# Shaping a minibinder for a snail NIDO protein

The target is a NIDO domain-containing protein from the snail Biomphalaria glabrata, possibly just one domain of it. The binder has 64 residues. Everything said here about structure and binding comes from computed predictions, not measurements.

Target sequence: MTALRLACWAVTLTIITATPLDDYVNAPDPNYGYRYLTSIQGPNFGVYLLNMTSQKWLTDAVTTTPVWWHVVAVTIPSKIEYTDTAFLWIGDHSSTYDITMEEQFIQTMTALAVSTGTVCGVIYQVPFQPIVFKDDPDSKSRVEDAIIAWTWRKFLDNGTNPEILLRLPMTKVNLKCFNLL

Starting binder: MSAAAKRRILRAEIREIEERAENGEDGFLSAYTKEDPFLVADSNDTIEEILEKGRAALREVEAQ

Predicted complex (target, then binder):
């Protein structure tokens, strides 16, 4: 009986975390796309700034900002020595913050790209934030872990829709950005 | 484990996440390879440490 309960728990946990995540990440999203913003050329690198729409997470009935878009900077060194490895800095900022080529982590990833001979990138607005959940009686503007906490509370209270969990869109955005590189 | 015990564990994890949000963690560096991606550095590292950890991660991948 104890071994059967442990086996049931392990199967239940695996089903909750593995299958819905794979389904969500692999689902096509017609909102996905990117566009060029600007670039600069240095002596031994180029930096390309893009706007990437990664997904629509949930709906306008659930959140105020279901369409996620991000500023992405890609640094390409003039000599790419390693093509099977790339580095990505996953950063924050609000969607209202103006991201420019002067961002410190764009400069840091540029230094890494040049010193390693790898393509490096920075993605901002991960998660896409701030978010207001429309069924929140306090209409709290949430960033970072406050979004995680709300979505886990919603899932624990009514566990029939794993798509409410922030882990799903967070994984999808990182995969979409990596595939862009 | 019971459903109540699972909820208790997850609520404890939510409290830890909320506590980390108050402490201002705001970014991290991942390496993407032929295998699963892995964490290299985070915002608690200095810029110099991030660069060194990135270079070290590449050496580790190339040694495999």
């Amino acid at each position: 009986m104890t071994a059967l309960r442990l086996a049931c728990w392990a199967v239940t946990l695996t089903i909750i975390t593995a299958t819905p995540l794979d389904d969500y990440v692999n689902a096509p999203d017609p909102n996905y796309g990117y566009r060029y913003l600007t670039s600069i050329q240095g002596p031994n690198f180029g930096v390309y700034l893009l706007n990437m729409t990664s997904q629509k997470w949930l709906t306008d009935a659930v959140t105020t900002t279901p369409v996620w878009w991000h500023v992405v900077a890609v640094t390409i060194p003039s000599k790419i020595e390693y093509t099977d490895t790339a580095f990505l800095w996953i950063g924050d900022h609000s969607s209202t913050y103006d991201i420019t080529m002067e961002e410190q982590f764009i400069q840091t990833m540029t230094a890494l790209a040049v010193s390693t001979g790898t393509v490096c990138g920075v993605i901002y607005q991960v998660p896409f934030q701030p978010i207001v959940f429309k069924d929140d009686p306090d209409s709290k503007s949430r960033v970072e872990d406050a979004i995680i906490a709300w979505t886990w509370r919603k899932f624990l209270d009514n566990g029939t829709n794993p798509e409410i969990l922030l882990r799903l869109p967070m994984t999808k955005v990182n995969l979409k950005c990596f595939n862009l590189l | 484990m019971s459903a109540a015990a699972k909820r208790r564990i997850l609520r404890a994890e939510i409290r830890e996440i909320e506590e980390r949000a108050e402490n201002g963690e705001d970014g991290f560096l991942s390496a993407y390879t032929k295998e699963d991606p892995f964490l290299v550095a985070d915002s608690n590292d200095t810029i110099e440490e991030i660069l060194e950890k990135g270079r070290a991660a590449l050496r580790e991948v190339e040694a495999q």

The binder has two helices and a strand. Its strand pairs with a target strand, forming backbone hydrogen bonds from binder F28, S30 and Y32 to target I90, L88 and A86. The first helix leans on target D145, I148, W152 and L156. The second covers target F87, W89 and the helix running from Q104 to T116.

Each variant is built from, and compared with, the best design so far. Substitutions are always in the binder.

## The strand and its neighbours

What does T33K do just beyond the strand? Binder T33 only grazes target D84 and T85.

Prediction: The variant comes out behind and is set aside. Lysine might complement target D84, but hardly reaches it. Meanwhile binder K34 loses its packing on that aspartate, and binder L29 and L32's predecessor Y32 lose theirs on target L88, suggesting that the substitution unsettles the strand.

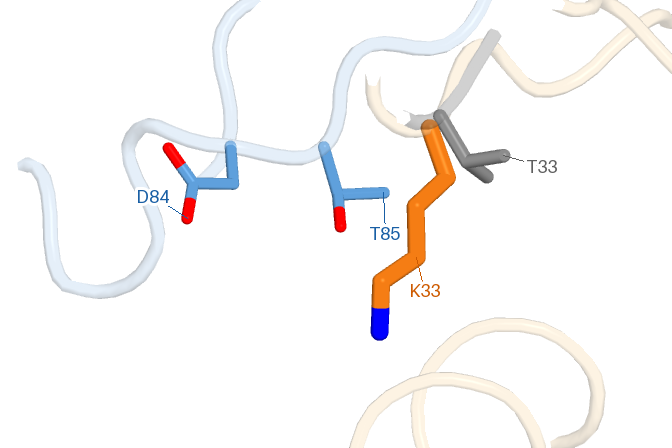
T33K beside target D84 and T85, with the old side chain gray, the new one orange and target residues blue. These views use one predicted model apiece and draw its polar contacts as dashes; only those that persist from model to model count as bonds in the text.

How do D26L and A57S fare together? In a binder loop, D26 lies near the like charge of target D92, while A57, in the second helix, rests on target F87.

Prediction: Predicted affinity falls, so neither stays. Leucine removes the charge but merely brushes target I90, D92 and E144, and serine keeps little contact with target F87. Binder E62 gains a hydrogen bond to target Y82. A polar serine may suit the aromatic ring poorly, though either substitution could be responsible.

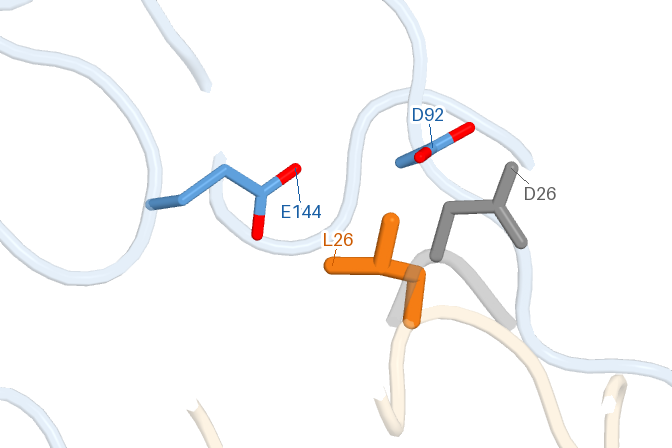
D26L with target D92 and E144.

What happens with Y32L? Binder Y32 pairs with the backbone of target A86 and packs against target L88 and F178.

Prediction: This variant comes out ahead and becomes the best design so far. Leucine preserves those contacts and adds packing on target A86. The binder shifts, and its I47 leaves target F105. A smaller, fully nonpolar side chain probably fits this hydrophobic patch more comfortably.

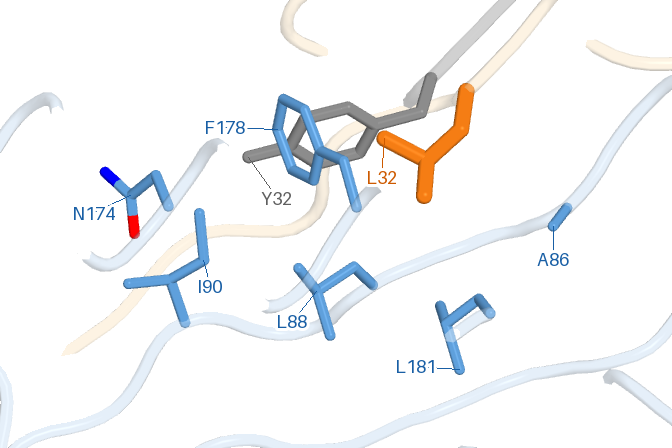
Y32L among target A86, L88 and F178.

## The second helix and the end of the strand

What comes of combining M1I and I50N? The binder's M1 has no lasting target contact, whereas its I50, in the second helix, lies against target W89.

Prediction: By the model, the variant is far less likely to bind, and it is dropped. No reliable bound arrangement emerges. Placing a polar amide against tryptophan is the likelier cause, although the pair cannot be separated.

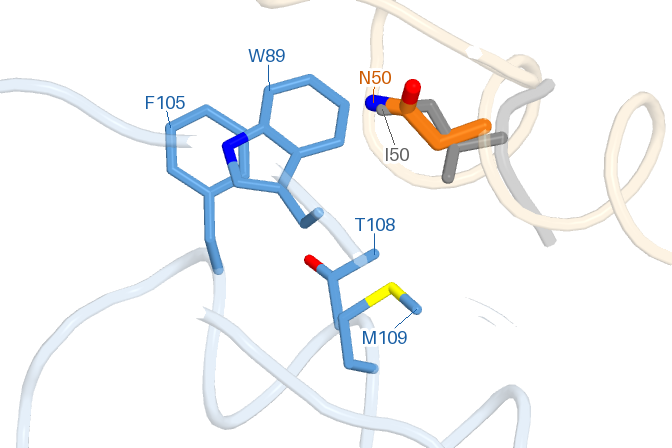
I50N near target W89, F105, T108 and M109.

What about L32P with I47R? Binder L32 pairs with target A86 and packs on target A86, L88 and F178. Binder I47 meets target Q104 and T108 from the second helix.

Prediction: Predicted affinity drops sharply, and both are discarded. The model cannot place the binder with confidence. Proline may distort the strand, while arginine brings a long, charged side chain to a packed helix face.

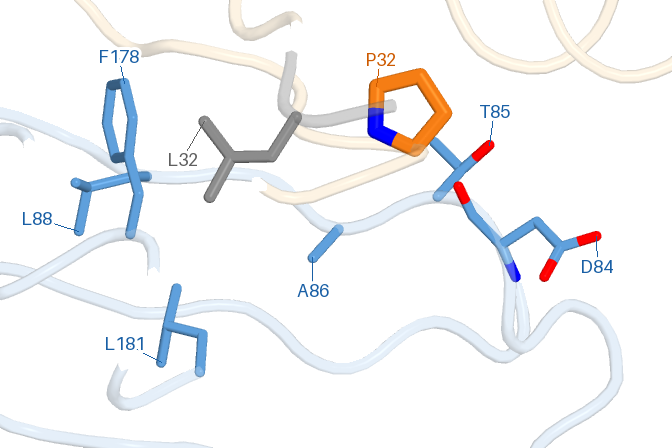
L32P, overlaid on the earlier design's pose, near target A86, L88 and F178.

And what does L32P do alone? It replaces the same leucine against target A86, L88 and F178, leaving binder I47 intact.

Prediction: The variant finishes far behind, so leucine stays. In a shifted pose, proline keeps a backbone bond to target A86 but packs on target T85 and F87. Binder A31 leaves target F87, and binder K34 loses its salt bridge to target D84. New contacts from binder A21 to target D145 and binder K34 to target L181 apparently cannot compensate. Proline's rigid ring and missing backbone NH probably suit this strand badly.

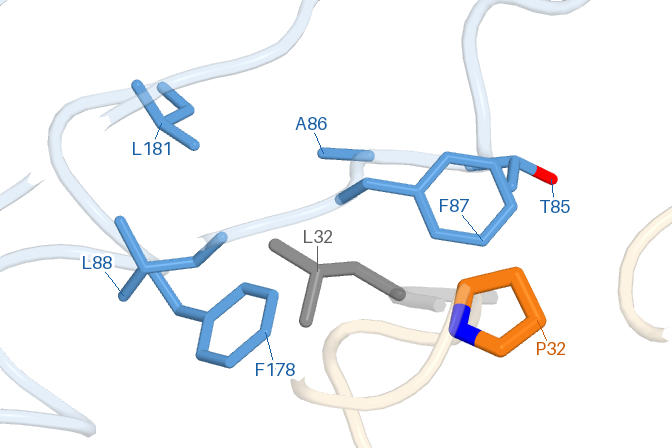
L32P with target T85, A86, F87 and F178.

## The first helix and the middle of the strand

What follows from I14D and I17L in the first helix? Binder I14 packs on target W152, and binder I17 by now only skims target I148.

Prediction: Predicted affinity rises, and both substitutions carry forward. Neither new residue holds a steady target contact, but the binder repositions and its I47 regains target F105. Perhaps releasing the first helix lets the second settle better, though the contacts do not establish this.

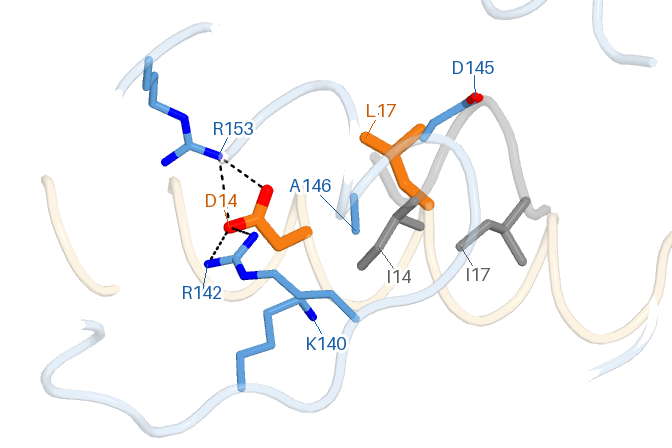
I14D and I17L, with the old binder overlaid on the new pose, near target R142, D145 and R153.

How does the design respond to R20H and L29E? Binder R20 sits in a loop without a stable target partner. Binder L29, on the strand, nestles against target F87, W89 and M109.

Prediction: The computed chance of binding falls steeply, and the pair is rejected. There is no dependable pose to inspect. Burying glutamate among aromatic rings and methionine should be costly, which makes L29E the main suspect.

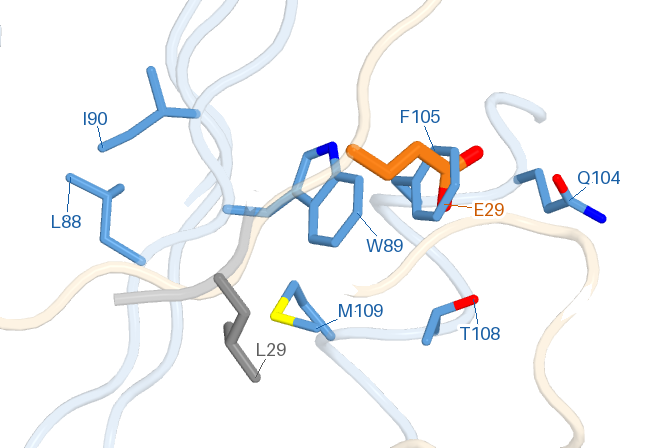
L29E, overlaid on the earlier design's pose, near target W89 and M109.

What do R11Y and A31D bring? Binder R11, in the first helix, now has no regular contact, while the strand's A31 packs on target F87.

Prediction: This variant lands far behind and is not kept. Its placement on the target is uncertain. Aspartate against a phenylalanine ring could lose water without gaining a polar partner, but a contribution from R11Y remains possible.

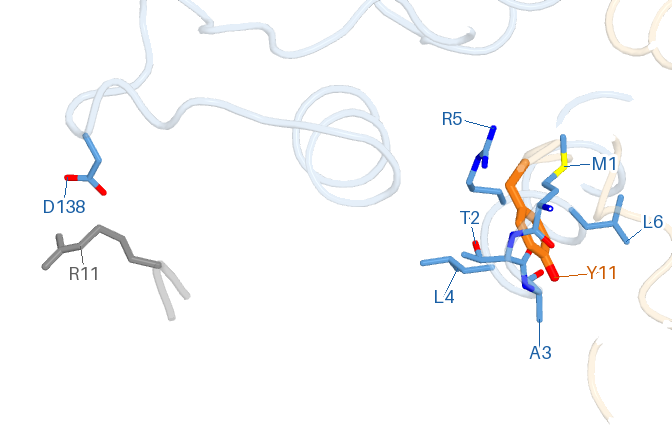
R11Y, overlaid on the earlier design's pose, near target M1, L4 and R5.

What does the extra carbon of D26E change? At this stage, binder D26 has a hydrogen bond involving the backbone with target D92.

Prediction: Binding becomes much less likely in the model, so aspartate remains. E26 forms a backbone-to-backbone bond with target D92, the pose moves, and binder L58 loses its packing on target F87. These contacts hardly explain so large an effect from so conservative a substitution.

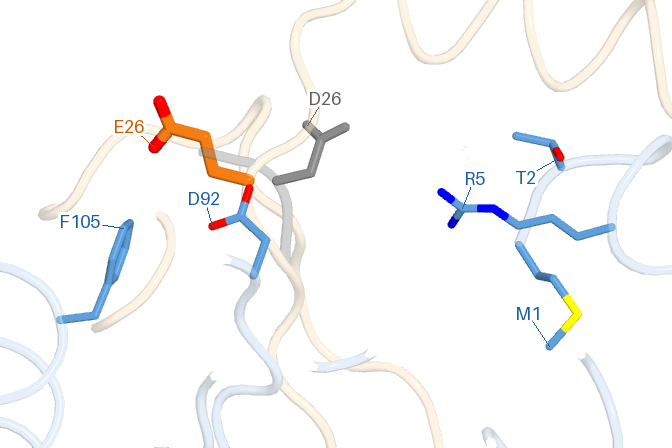
D26E with target M1, R5 and D92.

Where do E18D and S30V lead? Binder E18, in the first helix, lightly touches target K140, R142 and V143. Binder S30 pairs with the backbone of target L88.

Prediction: The pair comes out ahead, giving a new best design so far. D18 has no steady contact, and V30 keeps the backbone bond. The binder shifts, bringing its E25 near the like charge of target D92. Valine favors strand geometry and may steady the pairing, but neither substitution is tested alone.

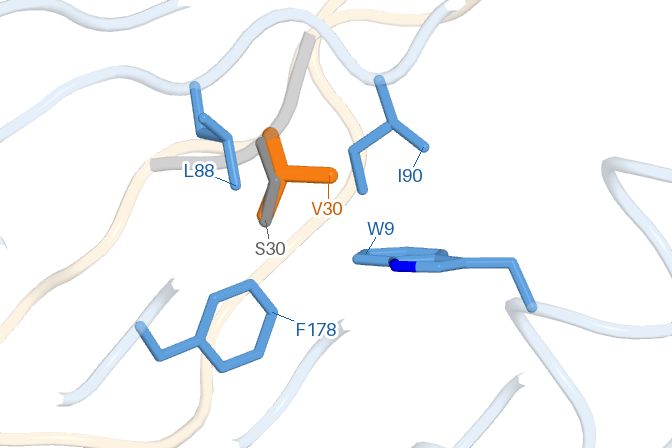
S30V near target W9, L88, I90 and F178.

## The loop before the strand and the first helix

What is the effect of L10I with D26S? Binder L10, in the first helix, has no consistent contact. Binder D26 now packs on target M1 and sits near the negative charge of target D92.

Prediction: Predicted affinity is about level, and the best design so far stands. I10 also stays clear of the target. In a shifted pose, S26 hydrogen-bonds to target D92 but no longer packs on target M1, so gains and losses may cancel.

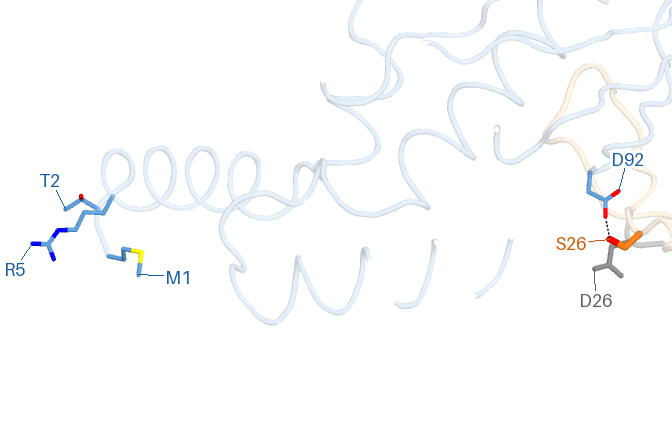
D26S beside target M1, R5 and D92.

How do E13F and A31L perform? Binder E13, in the first helix, makes no persistent target contact, and binder A31 rests on target F87.

Prediction: The variant is less likely to bind, by the model, and is left behind. L31 still packs on target F87, while F13 reaches target I90, N174 and F178. The pose changes: binder L32 gains target L88 but loses target L181, and binder P37 leaves target F178. The new ring may displace useful packing.

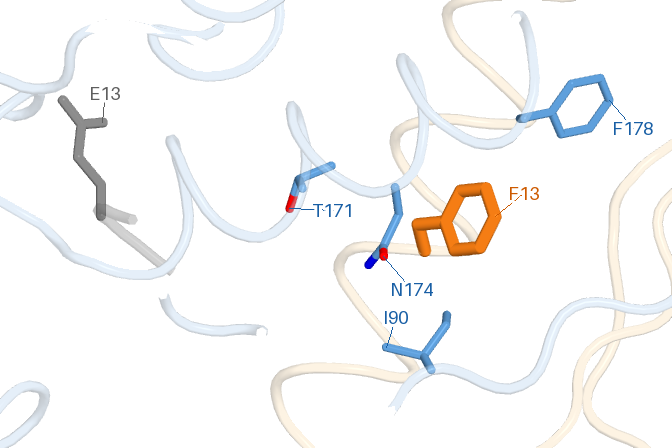
E13F, with the old binder overlaid on the new pose, near target I90, N174 and F178.

What if D26S is paired with K6R? Binder K6, in the first helix, lacks a steady partner, and binder D26 lies by target M1 and D92.

Prediction: There is little to separate the designs, so neither substitution is adopted. R6 just brushes target L156, and S26 again hydrogen-bonds to target D92. With either partner substitution, serine seems tolerated without offering an advantage.

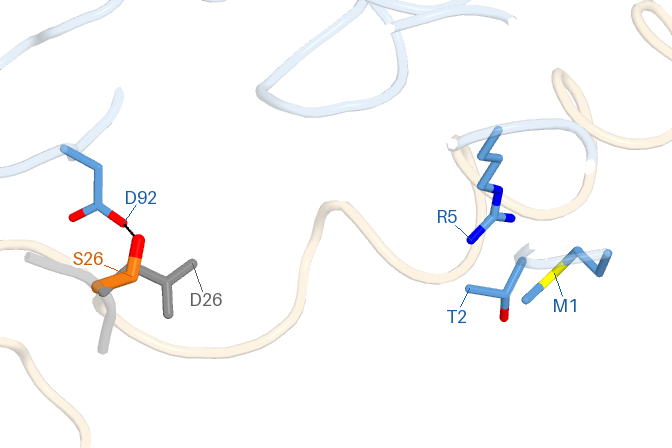
D26S near target M1, T2 and D92.

What does E13F do by itself? The glutamate it replaces has no regular target contact, and binder A31 is unchanged.

Prediction: Predicted affinity falls, and glutamate stays. F13 packs on target I90 and N174 as the binder shifts. Binder I9 reaches target F178, binder L32 gains target L88, and binder D14 forms a salt bridge with target R167, but binder P37 again loses target F178. E13F thus suffices for a setback, possibly by disturbing the fit beside the strand.

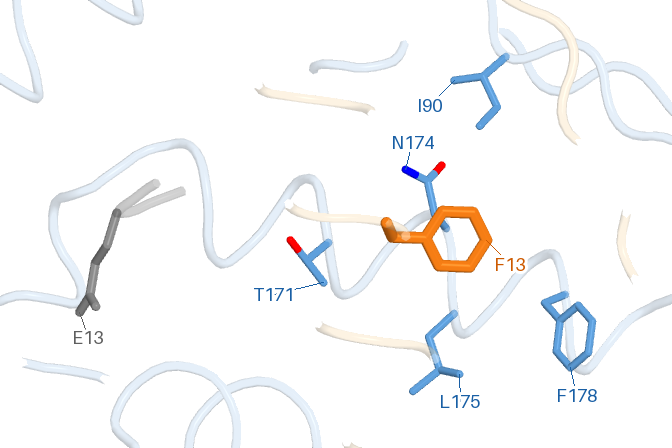
E13F, with the old binder overlaid on the new pose, beside target I90, N174, L175 and F178.

## The overall interface

The best design carries I14D, I17L, E18D, S30V and Y32L. It comes out far ahead of the start in the prediction, with a confidently modelled interface.

Final binder: MSAAAKRRILRAEDRELDERAENGEDGFLVALTKEDPFLVADSNDTIEEILEKGRAALREVEAQ

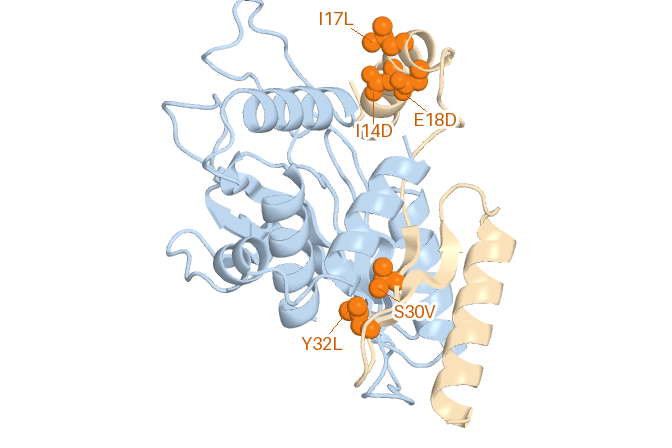
The final complex, with the target pale blue, the binder pale orange and side chains that differ from the start as orange spheres.

The predictions favor a binder strand whose positions 28, 30 and 32 pair with target I90, L88 and A86. Leucine is preferred over tyrosine at binder position 32, beside target F178, and valine at 30 belongs to a favorable pair. Binder L29 and A31 provide nonpolar cover for target F87, W89 and M109, while binder K34 forms a salt bridge with target D84.

The second helix supplies further hydrophobic packing: binder I47 and I50 around target F105 and W89, binder L51 on target L112, and binder A57 and L58 on target F87. The first helix's original contacts appear dispensable.

The predictions argue against proline at binder position 32, glutamate at 26, lysine at 33 and phenylalanine at 13. Evidence from paired substitutions also cautions against charged or polar side chains at binder positions 29, 31, 47, 50 and 57, where the modelled interface favors nonpolar packing.